Mutating a nanobody against a Hyphomicrobiales toxin

The target is a toxin from Hyphomicrobiales, possibly a single domain of it: MLVNITGDSLSLHGFEWDELKRSVNVQKHGIDFTDAIRVFEDDRAISVRTYSGSDSVRWVTVGLVDGRLVAVIHAQRNDRTRIISARAARNEEHKVYGPP

The starting nanobody, numbered sequentially along its chain: QVQLVESGGGLVQAGGSLRLSCAASGNIPRGYTVGWYRQTPGSQRELVATISTLEGGDAGNTNYVDSVKGRFTISGDNAKNTVYLQMSSLKPEDTAVYYCNLEQYIGKGRKEYNYWGQGTQVTVSS

Predicted starting complex, target first:
Amino acid sequence: MLVNITGDSLSLHGFEWDELKRSVNVQKHGIDFTDAIRVFEDDRAISVRTYSGSDSVRWVTVGLVDGRLVAVIHAQRNDRTRIISARAARNEEHKVYGPP
Amino acid sequence: QVQLVESGGGLVQAGGSLRLSCAASGNIPRGYTVGWYRQTPGSQRELVATISTLEGGDAGNTNYVDSVKGRFTISGDNAKNTVYLQMSSLKPEDTAVYYCNLEQYIGKGRKEYNYWGQGTQVTVSS
Repeated sequence: MLVNITGDSLSLHGFEWDELKRSVNVQKHGIDFTDAIRVFEDDRAISVRTYSGSDSVRWVTVGLVDGRLVAVIHAQRNDRTRIISARAARNEEHKVYGPP
Repeated sequence: QVQLVESGGGLVQAGGSLRLSCAASGNIPRGYTVGWYRQTPGSQRELVATISTLEGGDAGNTNYVDSVKGRFTISGDNAKNTVYLQMSSLKPEDTAVYYCNLEQYIGKGRKEYNYWGQGTQVTVSS
């Protein structure tokens, strides 16, 4: 069995982030990026794409993580998903996601 | 099934204004992004502006390409299921067919659902 620390098994779901932003996010929002990525396992998750005039594309994905509705801000980088921030869902995000 | 119908196009002199409408009907989803795109013959369809039902962090819920920033405004009226593109200070280079698009992404694979209108012609004369 070939194990690649930076390689294929990590890239199957392909997530990345800034470690300082991860620490700040825990301090500010109480959510670790390592937990936030489970939002992408929610079959009911809603993802919305925004565009910038500078070709910067961002996503908001709203879904359940451990029974809590969270909003994850992310961007696509090649074959990886970059996590930018994660927070508890706001009222409008609860409305968009809908009841349980 | 979502149907989109554009209206409000026409002929206008440079410096003038038009308001485009994109009316949505059918099983309209709760979470989506509506975009206005434009296309000239022989070119690819290009994005103009978007409005999303969710905010993207500090970016808010609207976005514009640089060439229209400050001149075009995208807005929505949820009661009428309609998105507007207010176009001001129009230039001949804004001449194109304008299309609206509604997109939604659901689930762990972010399955894409995508709907387009038929387009409305905007012609800006010098």

All structures and binding effects here are computed, not measured.

Consider Gly57→Pro in the binder's CDR2, where the glycine only grazes the target's Ile73. Does it raise, lower or preserve binding? It is predicted to preserve it. Proline rests against the target's Arg58 and Ile73 and the pose shifts, but with no clear gain, the starting design remains the reference, the best design so far.

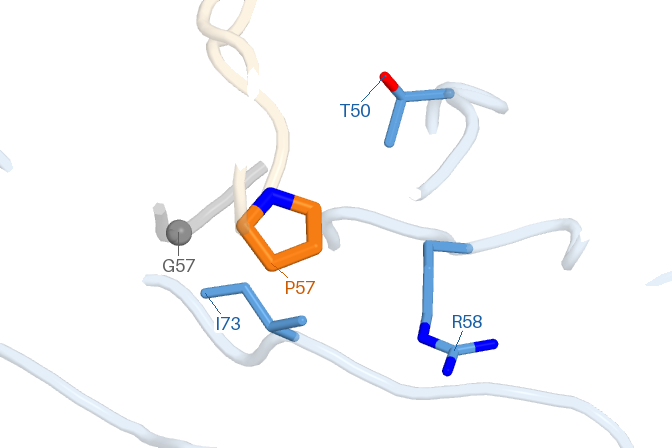
Gly57→Pro beside the target's Thr50, Arg58 and Ile73, with the old side chain gray, the new one orange and target residues blue. Only one of the repeated predictions is pictured each time, with dashes for its possible hydrogen bonds; the discussion ignores those that don't recur across predictions.

The binder's Thr33, in CDR1, hydrogen-bonds to the backbone of the target's Arg49. Is binding preserved in the Thr33→Asp variant? No, predicted binding falls sharply. No reliable pose emerges, so we can only suspect that a charge is poorly tolerated this close to the target's backbone.

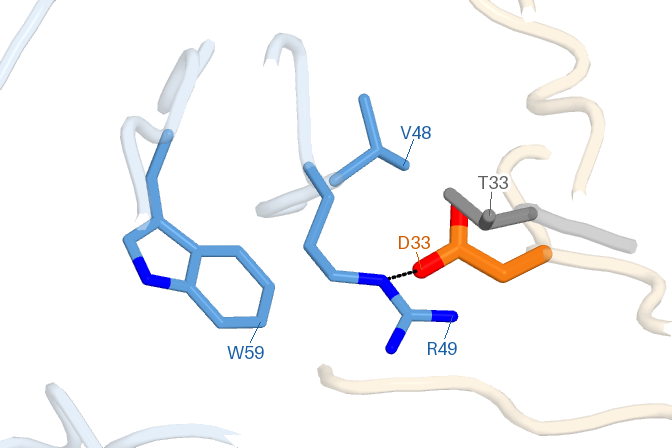
Thr33→Asp with the target's Val48, Arg49 and Trp59.

Thr53, in CDR2, lightly brushes the target's Val48 and Val96. Should we expect Thr53→Ser to leave binding intact, or change it? The prediction is a change for the better. Serine only skims Val48, while the binder's Arg30 gains a hydrogen bond to the backbone of the target's Tyr97. Shedding a methyl group may let the neighboring loops settle. This becomes the reference.

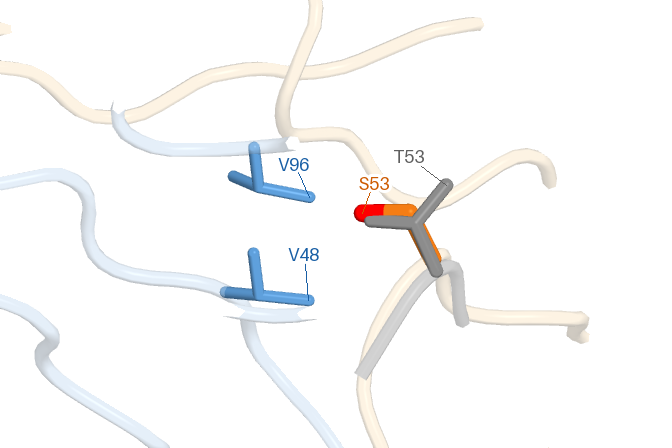
Thr53→Ser with the target's Val48 and Val96.

Suppose we can only afford variants that improve binding. Does Thr33→Glu together with Glu103→Asp qualify? The threonine bonds to the backbone of the target's Arg49, and the glutamate, in CDR3, forms a salt bridge with that arginine. The pair does not qualify: computed binding drops steeply. There is no trustworthy pose to inspect, and this round cannot divide the blame between the mutations.

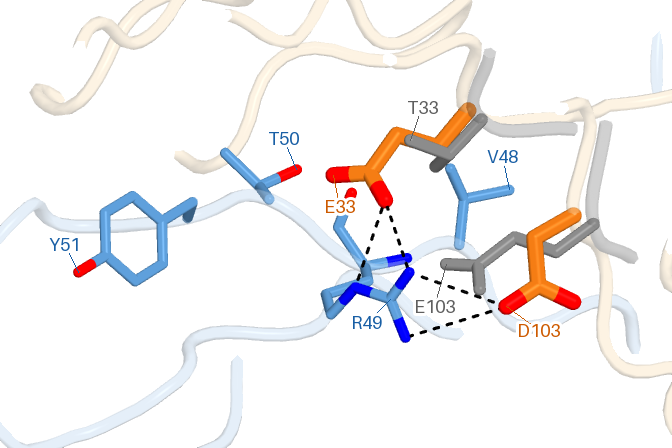
Thr33→Glu and Glu103→Asp with the target's Val48, Arg49, Thr50 and Tyr51.

Does Ser53→Lys, replacing the serine that skims the target's Val48, hurt binding? Yes, badly, in the prediction. Lysine hardly reaches the target's Val96. The binder's Arg30 loses its bond to Tyr97, although its Asn63 gains one to the backbone of the target's Tyr51. With serine ahead of threonine and lysine far behind, this spot beside two valines seems to suit a small, uncharged residue.

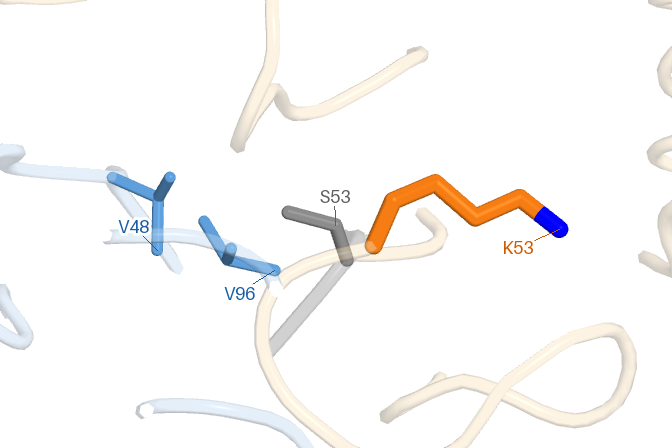
Ser53→Lys with the target's Val48 and Val96.

Consider Gly56→Leu in CDR2 with Tyr105→Phe in CDR3. The glycine has glancing contact with the target's Thr50, Arg58, Val60 and Ile73. The tyrosine pairs backbone to backbone with the target's Ser47, packs against Ser47 and Trp59, and hydrogen-bonds to Arg49. Does the pair raise, lower or preserve binding? It raises predicted binding, and becomes the reference.

Leucine now lies against the target's Thr50 and Val60. Phenylalanine keeps the backbone pairing and ring contacts, and packs against Arg49 in place of the hydrogen bond. Elsewhere, the binder's Leu54 reaches the target's Glu92 and its Lys108 gains a backbone bond to Asp42, while the Arg30 bond to Tyr97 and a salt bridge from the binder's Glu55 to the target's Arg90 disappear. Added nonpolar packing plausibly outweighs these losses, but neither mutation can be credited alone.

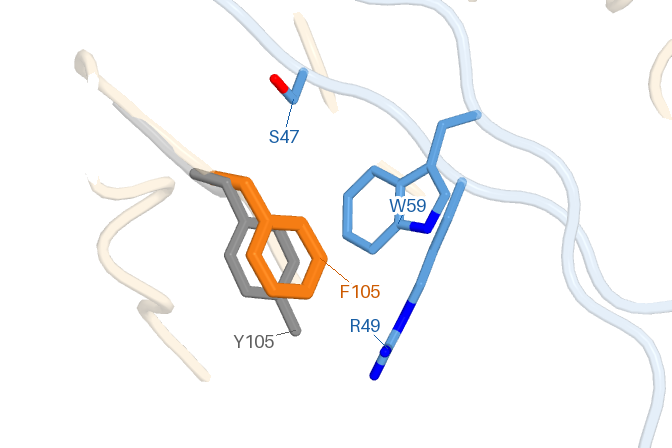
Tyr105→Phe with the target's Ser47, Arg49 and Trp59.

The binder's Glu103 now lies along the target's Arg49, forms a salt bridge with it and hydrogen-bonds to Tyr51. Is binding preserved in the Glu103→Leu variant? No, it is predicted to weaken. Leucine packs against Tyr51 but can make neither polar bond, which probably explains the loss.

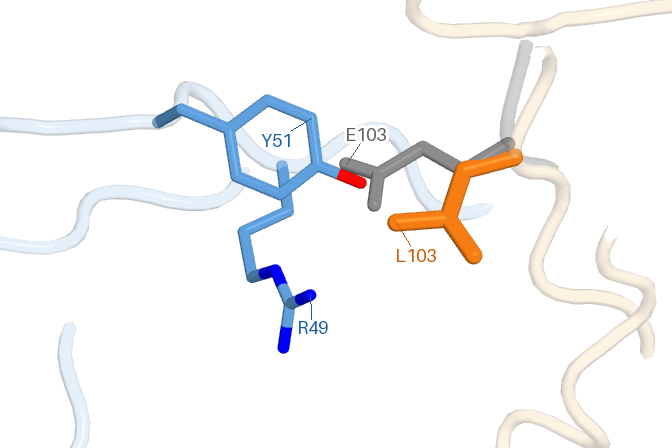
Glu103→Leu with the target's Arg49 and Tyr51.

The binder's Thr50, in CDR2, rests against the target's Tyr51. Should we expect Thr50→Asp to leave binding intact? We should expect a change for the worse. Aspartate makes only faint contact with the target's Thr50 and Tyr51, and the binder's Leu54 leaves Glu92. A carboxylate is probably a poorer partner for the aromatic ring than threonine with its methyl group.

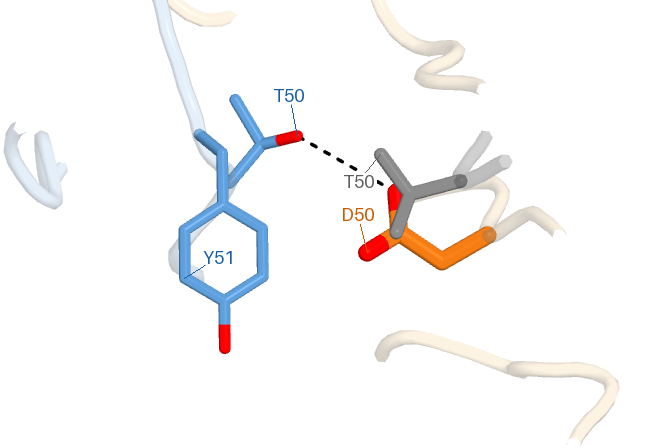
The binder's Thr50→Asp with the target's Thr50 and Tyr51.

Gly107, in CDR3, makes a backbone hydrogen bond with the target's Ala45. If our budget covers only improvements, does Gly107→Ala qualify? It does not; modelled binding goes far down. Alanine touches Ala45, but the bond is gone. The binder's Lys108 gains packing against the target's Asp43 yet loses its backbone bond to Asp42, while the binder's Arg110 leaves Ser47 and its Leu54 leaves Glu92. Even a methyl group seems to disturb how this loop sits.

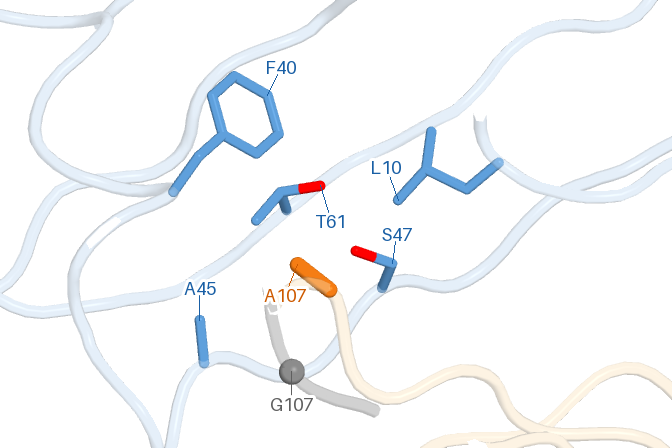
Gly107→Ala, with the old binder laid onto the new pose, beside the target's Leu10, Phe40, Ala45, Ser47 and Thr61.

Tyr32, in CDR1, just grazes the target's Val48. Does Tyr32→Asn hurt binding? No, predicted binding is essentially unchanged. Asparagine grazes the same valine and the pose shifts. The binder gains contacts with the target's Ile46, Thr50 and Arg58 and loses some with Asp42, Ser47 and Glu92, which may roughly cancel. The reference stands.

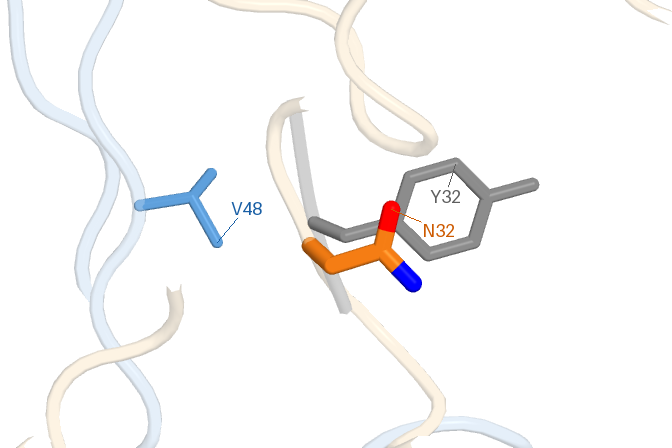
Tyr32→Asn with the target's Val48.

Consider Tyr32→Arg, at that same light contact with the target's Val48. Does it raise, lower or preserve binding? The calculation says it preserves it, and the reference stays. Arginine also scarcely meets Val48. Three very different side chains fare alike, suggesting that position 32 contributes little.

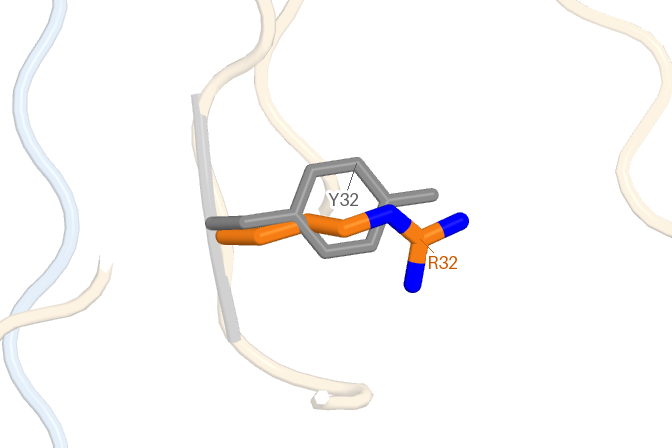
Tyr32→Arg, with no target residue close enough to be drawn.

The binder's Phe105 pairs with the backbone of the target's Ser47 and packs against Ser47, Arg49 and Trp59. Is binding preserved in the Phe105→Lys variant? No, it is predicted to be greatly reduced. Lysine keeps the backbone bond but packs only against Trp59. Other binder residues lose contacts with the target's Asp42, Ser47 and Glu92, and gain one with Ile46. A flexible chain probably cannot replace the broad face of a ring, and its charge may be unwelcome beside Arg49.

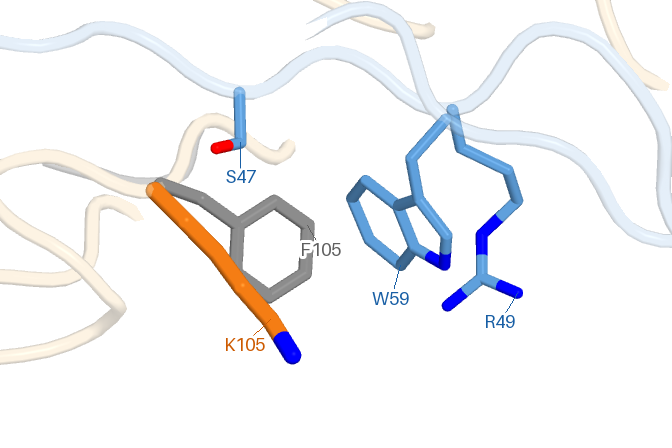
Phe105→Lys with the target's Ser47, Arg49 and Trp59.

In the current reference, Gly57 has no lasting contact with the target. Should we expect Gly57→Pro to leave binding intact this time, or change it? It changes predicted binding for the better, giving a new reference. Proline sits against the target's Val60 and Ile73. The binder's Thr33 gains packing against Tyr51 and its Arg110 a hydrogen bond to His74, while its Leu54 leaves Glu92.

This same mutation made little difference in the first round. Ser53, Leu56 and Phe105 have arrived since, and perhaps the neighboring leucine helps place the rigid proline ring on this hydrophobic patch.

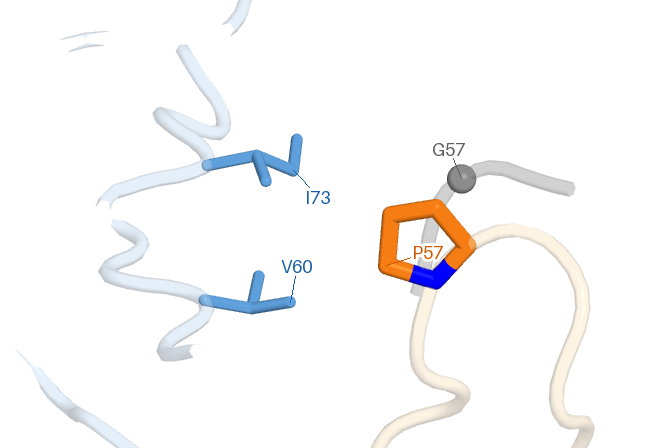
Gly57→Pro with the target's Val60 and Ile73.

The binder's Glu103 forms its salt bridge with the target's Arg49, and both hydrogen-bonds to and packs against Tyr51. Does Glu103→Asp alone earn a place in a budget reserved for improvements? No, computed binding falls a long way. Aspartate keeps the salt bridge but loses Tyr51, and the pose shifts. The binder's Thr33 moves from Tyr51 to the backbone of Arg49, and its Arg110 loses the bond to His74. Charge alone appears insufficient: leucine, which at least reached Tyr51, cost less in its round.

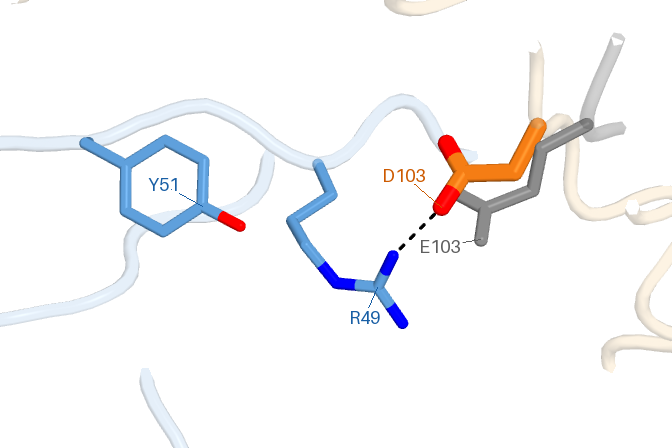
Glu103→Asp with the target's Arg49 and Tyr51.

Does Glu103→Asp combined with Arg110→Leu hurt binding? The glutamate holds the target's Arg49 and Tyr51, while the arginine, also in CDR3, lies against Ser47, Trp59 and His74 and hydrogen-bonds to the histidine. Yes, the predicted harm is large. In a shifted pose, aspartate again keeps only the salt bridge, and leucine lies against the target's Leu10, Phe40, Ala45, Ile46 and Ser47. The binder's Pro57 leaves Ile73, and its Lys108 loses a salt bridge to Asp43. Since Glu103→Asp is very costly alone, we can say only that the leucine does not rescue it.

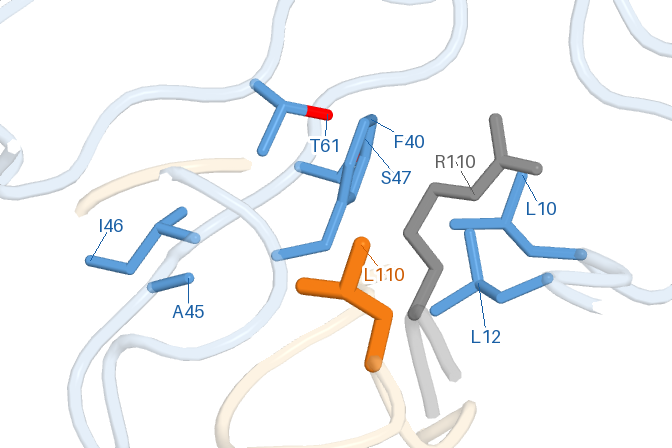
Arg110→Leu with the target's Leu10, Leu12, Phe40, Ala45, Ile46, Ser47 and Thr61.

Consider Gly107→Phe, at the glycine whose backbone bonds to the target's Ala45. Does it raise, lower or preserve binding? It lowers predicted binding severely. The bond survives, and the ring packs against the target's Leu10, Leu12, Phe40 and Ser47. But the pose shifts, pulling the binder's Phe105 off its packing with Ser47, and its Arg110 off Ser47 and Trp59. As with alanine, a side chain here seems to displace the surrounding loop.

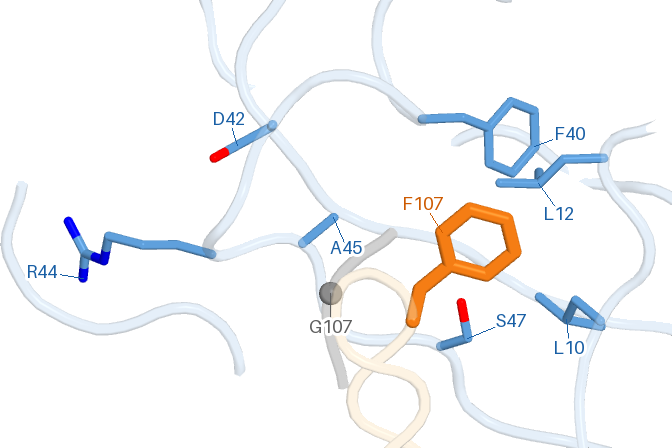
Gly107→Phe with the target's Leu10, Leu12, Phe40, Asp42, Arg44, Ala45 and Ser47.

The best design overall carries Thr53→Ser, Gly56→Leu, Gly57→Pro and Tyr105→Phe. It is predicted to bind far better than the start, with a confidently modelled interface.

Its sequence is: QVQLVESGGGLVQAGGSLRLSCAASGNIPRGYTVGWYRQTPGSQRELVATISSLELPDAGNTNYVDSVKGRFTISGDNAKNTVYLQMSSLKPEDTAVYYCNLEQFIGKGRKEYNYWGQGTQVTVSS

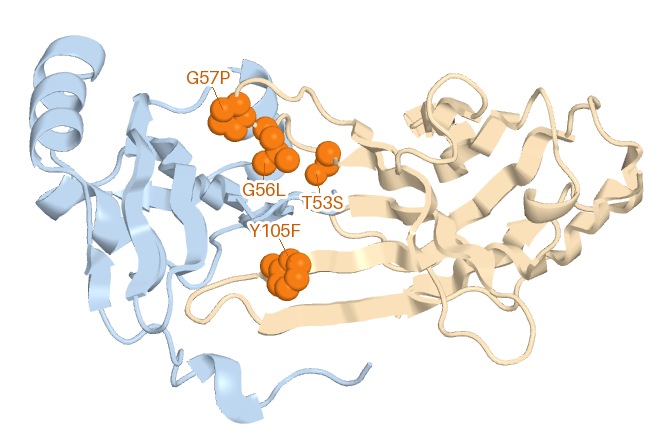
The final complex, with the target pale blue, the binder pale orange and the side chains that differ from the start as orange spheres.

What, then, does this target want? The predictions favor a CDR3 that pairs with the backbone of the target's Ala45 and Ser47, using glycine at binder position 107 and an aromatic ring at 105 against Arg49 and Trp59. They favor glutamate at 103, long enough to engage both Arg49 and Tyr51. The binder's Lys108 and Arg110 add contacts with Asp43 and His74, though neither was tested alone.

In CDR2, they favor a small, uncharged residue at 53 and nonpolar ones at 54, 56 and 57, covering the target's Val48, Val60, Ile73 and Val96. The binder's threonines at 33 and 50 suit the target's Tyr51, while position 32 is tolerant. The predictions argue against acids at 33 or 50, lysine at 53 or 105, a shorter or nonpolar residue at 103, and a side chain at 107, even one that adds contacts.